The starting design is a nanobody directed at a STAS domain-containing protein from Hyphomicrobiales. None of the binders described here has been made or assayed, so all structures and effects on binding are predictions.

Target sequence: MPFEVREGVVALKGACTIEEAEALHEAVRDLGDARFDLSGTSYMHTAIVQVILASGGTLAARPAEVDPVLGACLDTLRPA

Starting nanobody: QVQLVESGGGLVQAGGSLRLACIASGRIDDNRPIAWFRQAPGKEREFVAAISWIGGRQYYGESVKGRFTISRDNAKNTVYLQMNRLKPEDTAVYFCAAIGFGFDERSRFSIEYFWGQGTQVTVSS

Structure prediction before any mutation:
Amino acid sequence: MPFEVREGVVALKGACTIEEAEALHEAVRDLGDARFDLSGTSYMHTAIVQVILASGGTLAARPAEVDPVLGACLDTLRPA
Amino acid sequence: QVQLVESGGGLVQAGGSLRLACIASGRIDDNRPIAWFRQAPGKEREFVAAISWIGGRQYYGESVKGRFTISRDNAKNTVYLQMNRLKPEDTAVYFCAAIGFGFDERSRFSIEYFWGQGTQVTVSS
């Protein structure tokens, strides 16, 4: 599973492709105030980044590697 | 609606420096990142640098790392690109852009760019 949810923290792991966007969207919607841990990602499709940004959640940990444009977009989230 | 105007382009010899400015009006403080891209004739636009709204975190393309510096003056709504040790391969039209996402729930899976008009940088050898 490319992400886990534990105690309001959404941890993304490995390659998060467009195929995971709907499941992530549903999981995040049910939480309300999701806190994202992106430190375990190797890749994020733009759709994943958009789900994260639209959620109104916070950023608990940054991705280790990210496309510069997507990284700048993720910086619009408040830190956890 | 954000409006962006670039300035500072021109002709410079290899090894020289230029400073570009991207002056923004409207809602630049709506937490949109600002980026510089460049486009040489016959090539696709290439990412150059970006600066985030919160914290001012800076991002650089691999070909310009160590030579270019992006900075932001919030009081003037201006983002600067300091370009040092210029090479002929840096020759391009440089565009600044504000970056955002669309908000249509059914189709919002793309990055939206709001482009300035561009400024020409020419580096002679």

Residues are numbered sequentially along each chain, without an antibody numbering scheme. The nanobody sits on a largely helical surface. Its CDR1 loop lies against target A72 and T76, while S52, R57 and Y59 of CDR2 make polar contacts with target D75. Framework F47 covers target P68 and V69, and CDR3 extends across target Q50, L53, V69 and C73.

## Candidate 1

Changing Y to V at position 59 of the binder is predicted to be deleterious. The tyrosine hydrogen-bonds to target R62, D75 and the G71 backbone, and rests against P68 and A72. Valine lacks both its reach and its hydroxyl, which may be why the variant cannot be placed reliably.

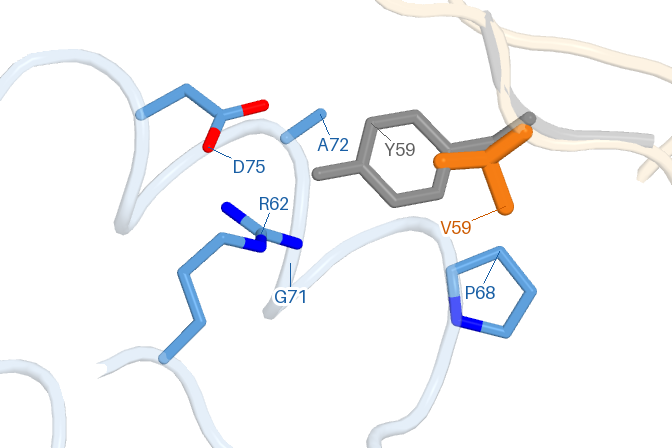
Y to V at position 59 near target R62, A72 and D75, with the old side chain gray, the new one orange and target residues blue. Here and below, any dashes link polar atoms that lie close in one sampled model; the description keeps to bonds found in a majority of the models.

## Candidate 2

With F to I at position 109 in CDR3, the modelled interface improves. Phenylalanine touches target A47 and hydrogen-bonds to Q50 through its backbone, whereas isoleucine settles against Q50, L53 and A54, a patch that seems to suit a branched aliphatic group. Binder R108 also gains a salt bridge to target E22, and binder I111 reaches target Q50 and C73. The edit is carried forward.

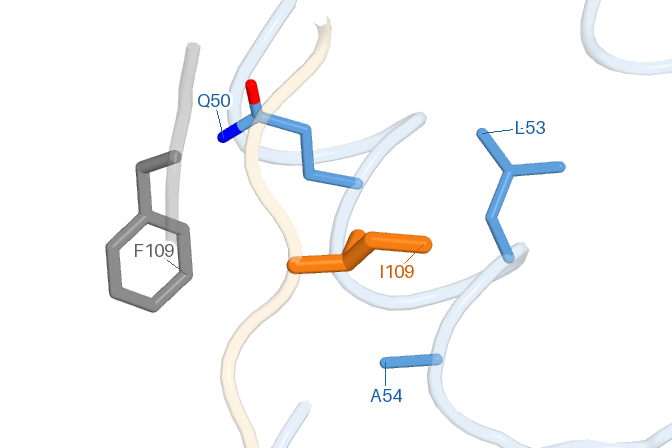
F to I at position 109, beside target Q50, L53 and A54.

## Candidate 3

The edit Y to I at position 113 is expected to hurt greatly. This CDR3 tyrosine leans on target V69, and the variant has no dependable binding mode. Isoleucine is hydrophobic but perhaps too short to stand in for the ring.

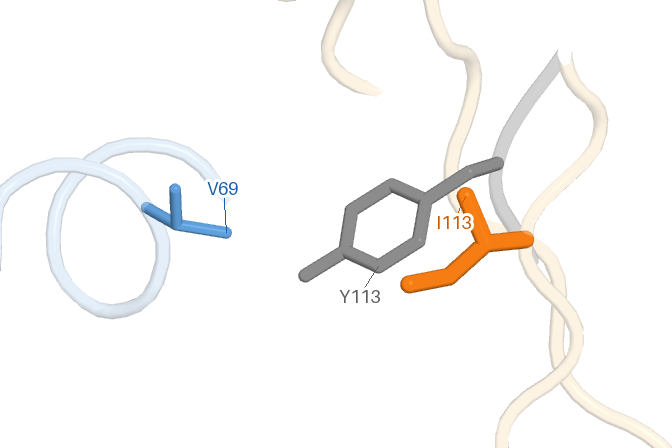
Y to I at position 113, beside target V69.

## Candidate 4

Combining I to F at position 54, I to T at position 109 and Y to F at position 113 is expected to give a weaker binder. F54 picks up target T76 and F113 retains target V69, but T109 only grazes target Q50. Losing hydrophobic contact with target L53 and A54 is a plausible cause, though it is not isolated.

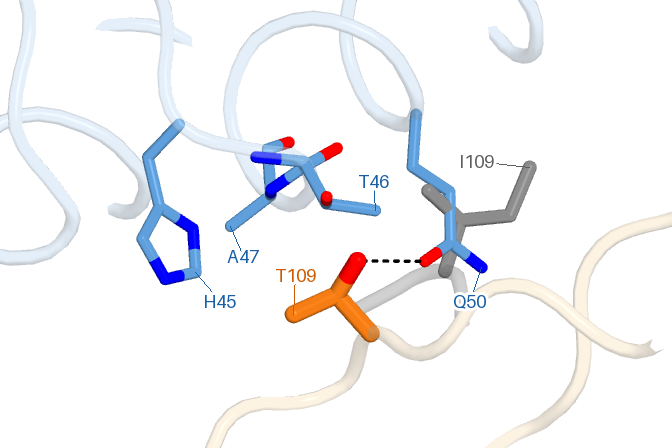
I to T at position 109, near target T46, A47 and Q50.

## Candidate 5

After S to T at position 107, R to H at position 108 and I to F at position 109, the modelled interface deteriorates. T107 makes no lasting contact, H108 gives up the salt bridge to target E22, and F109 trades target L53 and A54 for A47. This largely undoes the gains of candidate 2.

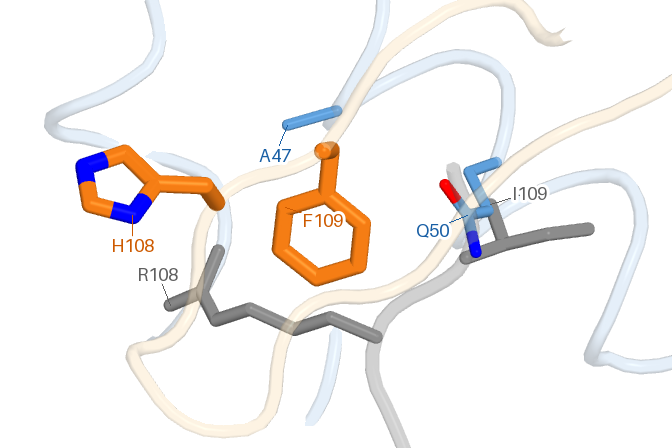
I to F at position 109 and R to H at position 108, with target A47 and Q50.

## Candidate 6

The set F to Y at position 101, S to T at position 107 and I to W at position 109 is predicted to be deleterious. Y101 hydrogen-bonds to the target L53 backbone but leaves C73 and T76. W109 spreads over target H25, A47, Q50 and V51, away from L53 and A54. The new contacts apparently do not repay those lost.

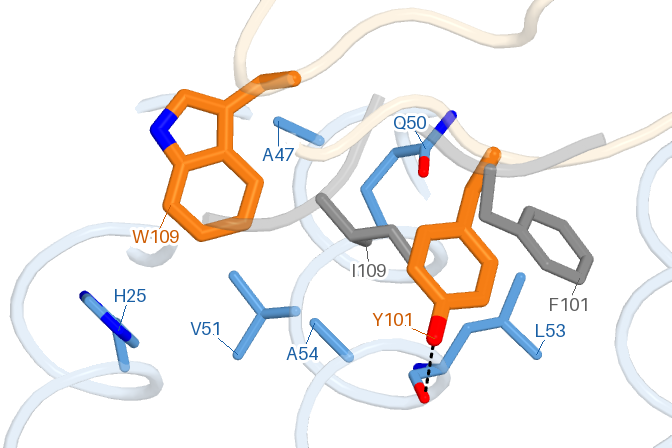
I to W at position 109 and F to Y at position 101, with target H25, Q50 and L53.

## Candidate 7

Changing P to F at position 33 is expected to hurt severely. This CDR1 proline sits against target A72 and T76, and the variant's position on the target is uncertain. A phenyl ring may be too bulky for the space.

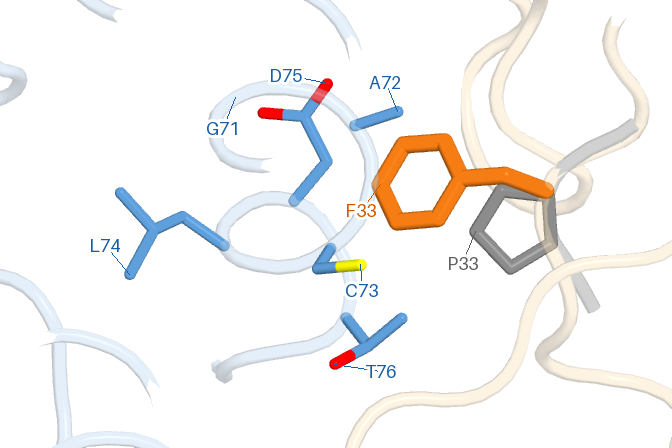
P to F at position 33, near target A72, C73 and T76.

## Candidate 8

Together, P to V at position 33, I to H at position 54 and R to T at position 57 are expected to make a much weaker binder. No credible complex emerges. Threonine cannot keep the arginine's salt bridge to target D75, although the change beside target A72 and T76 at position 33 could also matter.

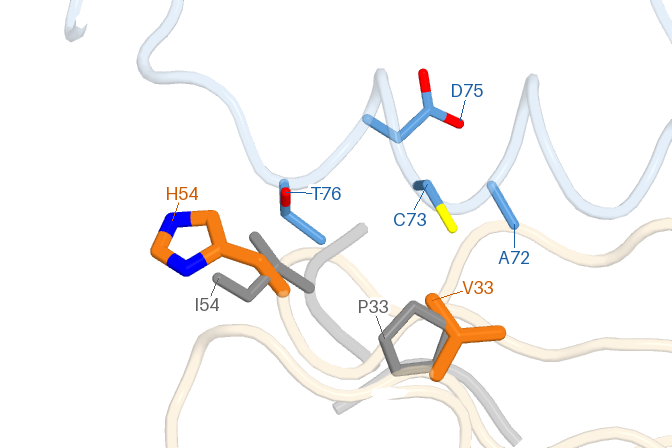
P to V at position 33 and I to H at position 54, with target A72, D75 and T76.

## Candidate 9

With S to A at position 52, I to T at position 54 and F to G at position 101, the modelled interface deteriorates sharply. The edits remove a hydroxyl bonded to target D75 and a ring covering target L53, C73 and T76. Either loss might explain why the binder's placement becomes unreliable.

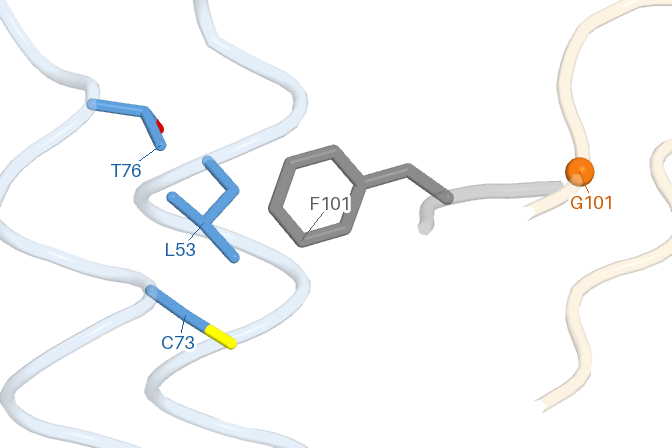
F to G at position 101, near target L53, C73 and T76.

## Candidate 10

The combination of D to R at position 30, R to K at position 32, I to L at position 109 and S to T at position 110 is predicted to be beneficial. Positions 30 and 32 remain off the interface, L109 keeps target Q50, L53 and A54, and T110 still only brushes Q50. Binder I99 regains target V69 as binder F101 loses target T76. These small shifts do not clearly explain the gain. All four edits join the best design so far.

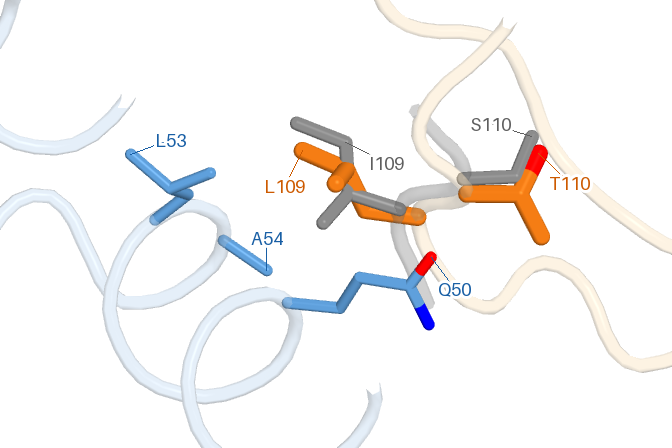
I to L at position 109 and S to T at position 110, with target Q50, L53 and A54.

## Candidate 11

Introducing P to I at position 33, G to I at position 55 and G to I at position 100 is predicted to be strongly deleterious. The proline touches target A72, neither glycine has a persistent contact, and the variant's binding mode is unresolved. Replacing glycines with branched residues may strain or crowd the loops.

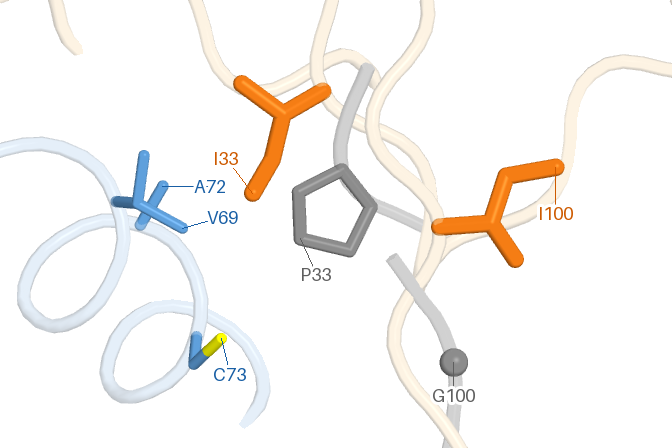
P to I at position 33 and G to I at position 100, with target V69, A72 and C73.

## Candidate 12

The edits D to S at position 29, S to I at position 52 and F to Y at position 103 are expected to hurt considerably. Of the original residues, only S52 engages the target, hydrogen-bonding to D75. No trustworthy complex results, possibly because isoleucine pushes nonpolar bulk against that carboxylate.

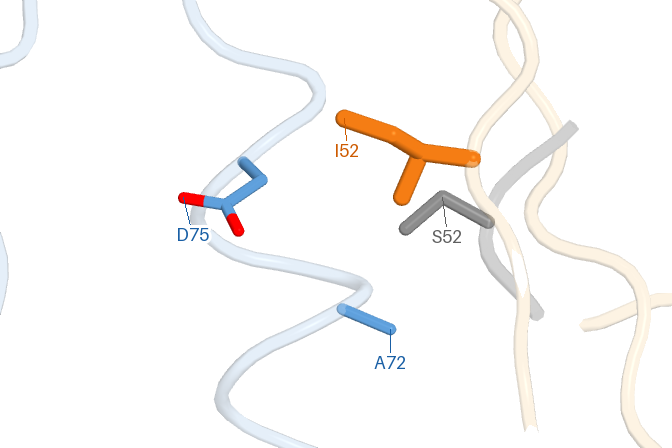
S to I at position 52, beside target A72 and D75.

## Candidate 13

Together, N to I at position 31, P to I at position 33 and F to Y at position 103 are expected to make a much stronger binder. I33 keeps target A72 and adds C73, while I31 and Y103 have no stable contact and binder S52 releases target D75. Better hydrophobic filling by I33 is plausible but not isolated, and the same edit appears in candidate 11, so its companions matter. All three edits are kept.

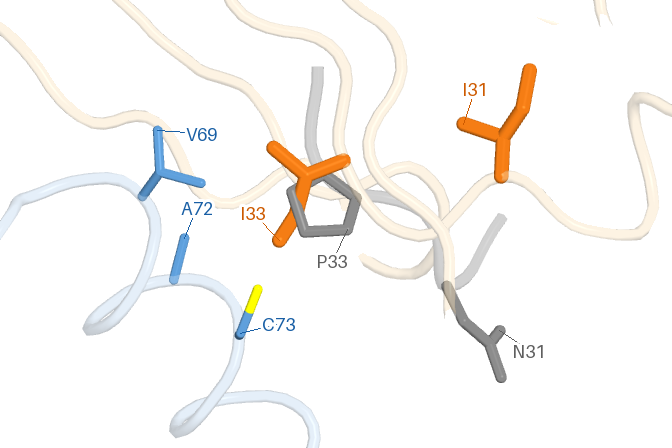
P to I at position 33 and N to I at position 31, with target V69, A72 and C73.

## Candidate 14

With Y to A at position 59, F to V at position 101, L to Q at position 109 and I to S at position 111, the modelled interface deteriorates markedly. The original side chains bond to target D75 and cover Q50, L53, A54 and C73. Smaller or more polar replacements probably strip away too much of this core, and no well-defined arrangement remains.

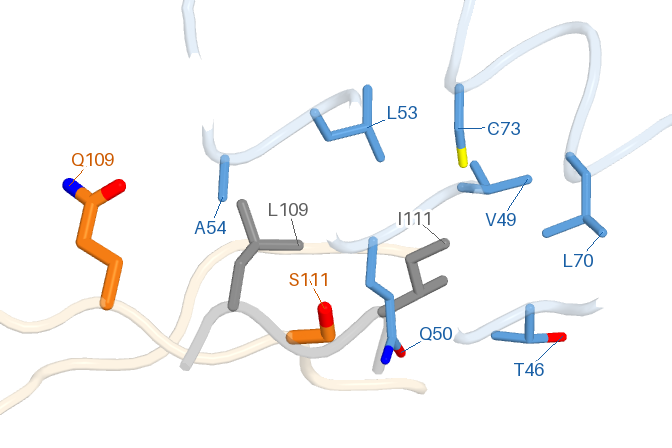
I to S at position 111 and L to Q at position 109, with target Q50, L53 and C73.

## Candidate 15

Changing I to L at position 111 is expected to hurt. Leucine keeps the backbone hydrogen bond to target Q50 and the contact with C73, but exchanges L53 for T46. Binder F101 and Y113 also lose target C73 and V69, respectively, suggesting that branching here shapes the surrounding fit.

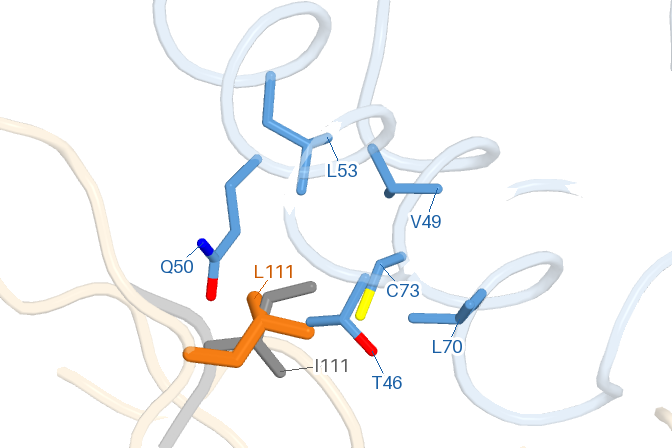
I to L at position 111, among target T46, Q50, L53 and C73.

## Candidate 16

A variant with I to P at position 33, R to Y at position 108, I to V at position 111 and Y to Q at position 113 is expected to be a far weaker binder. It cannot be positioned with any certainty. Removing the salt bridge to target E22 while thinning the cover over L53, V69 and C73 is a likely reason.

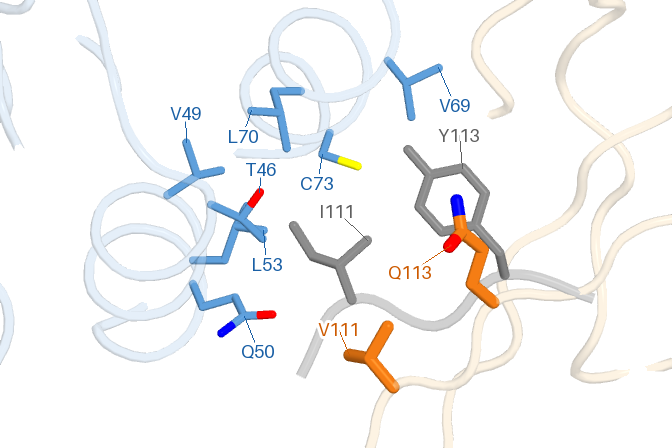
I to V at position 111 and Y to Q at position 113, with target L53, V69 and C73.

## Candidate 17

The edit T to M at position 110 is predicted to be neutral. Both residues merely skim target Q50, so the longer side chain seems to add little. Threonine stays.

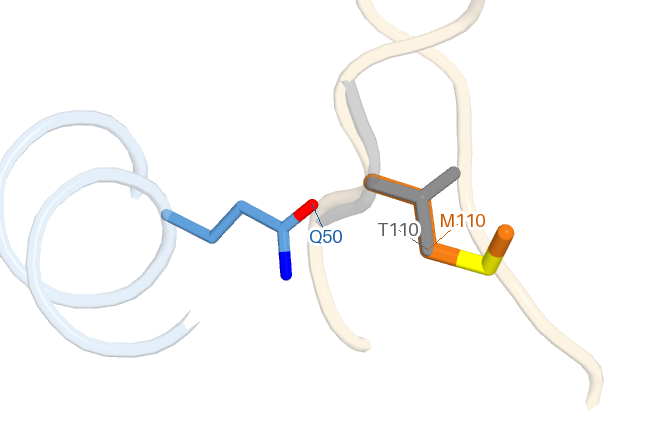
T to M at position 110, beside target Q50.

## Candidate 18

Combining Y to R at position 59, I to L at position 99, T to I at position 110 and Y to F at position 113 is predicted to be highly deleterious. Beforehand, Y59 contacts target A72 and D75, and I99 and Y113 meet target V69; afterwards the geometry is uncertain. R59 might be repelled by target R62, but altered packing around V69 could contribute too.

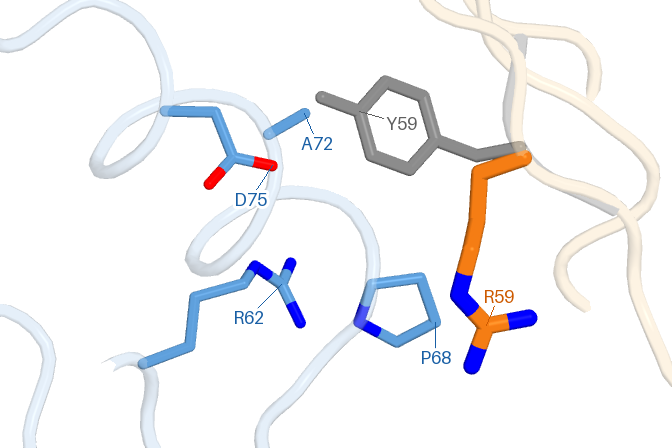
Y to R at position 59, near target R62, A72 and D75.

## Candidate 19

With Q to T at position 58, G to D at position 102 and E to D at position 105, the modelled interface is essentially unchanged. None of these positions consistently touches the target before or after, and the edits are not retained.

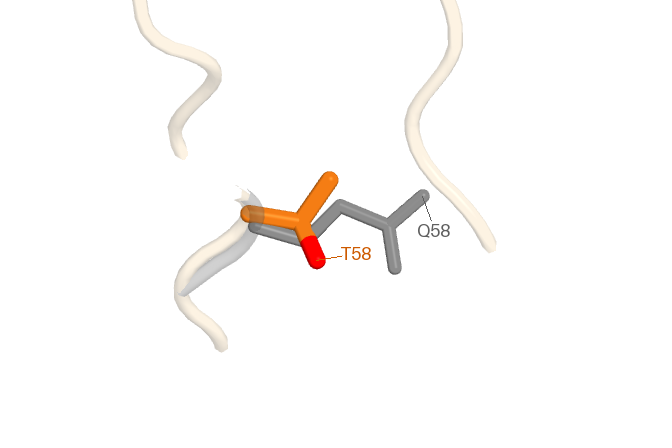
Q to T at position 58, with no target residue near enough to draw.

## What the predictions favor

Candidate 13 is the best design overall and is expected to be a far stronger binder than the start. It differs from the start by R30, I31, K32, I33, Y103, L109 and T110.

Final nanobody: QVQLVESGGGLVQAGGSLRLACIASGRIDRIKIIAWFRQAPGKEREFVAAISWIGGRQYYGESVKGRFTISRDNAKNTVYLQMNRLKPEDTAVYFCAAIGFGYDERSRLTIEYFWGQGTQVTVSS

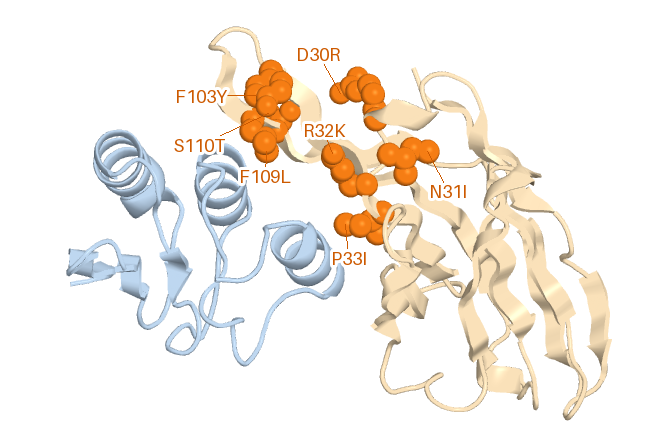
The final complex, with the target pale blue, the binder pale orange and side chains that differ from the start as orange spheres.

The predictions favor closely fitted hydrophobic cover over the target's helices. Binder position 109 does best with leucine or isoleucine against target Q50, L53 and A54. Binder F101 and I111 share target L53 and C73, with isoleucine preferred to leucine at 111, and binder I33 meets target A72 and C73. Target V69 is surrounded by binder F37, F47, I99 and Y113.

Polar contacts border this core. The favored design keeps a tyrosine at 59 and an arginine at 57 for target D75, an arginine at 108 for target E22, and a backbone hydrogen bond from position 111 to target Q50. Binder positions 58, 102, 105 and 110 appear more tolerant.

Single edits argue against phenylalanine at binder positions 33 and 109, and against swapping the tyrosines at 59 and 113 for short branched residues. Combined edits suggest, less firmly, avoiding polar residues at 109, smaller ones at 101 and 111, extra bulk at 52 or the glycines at 55 and 100, and the loss of either salt bridge.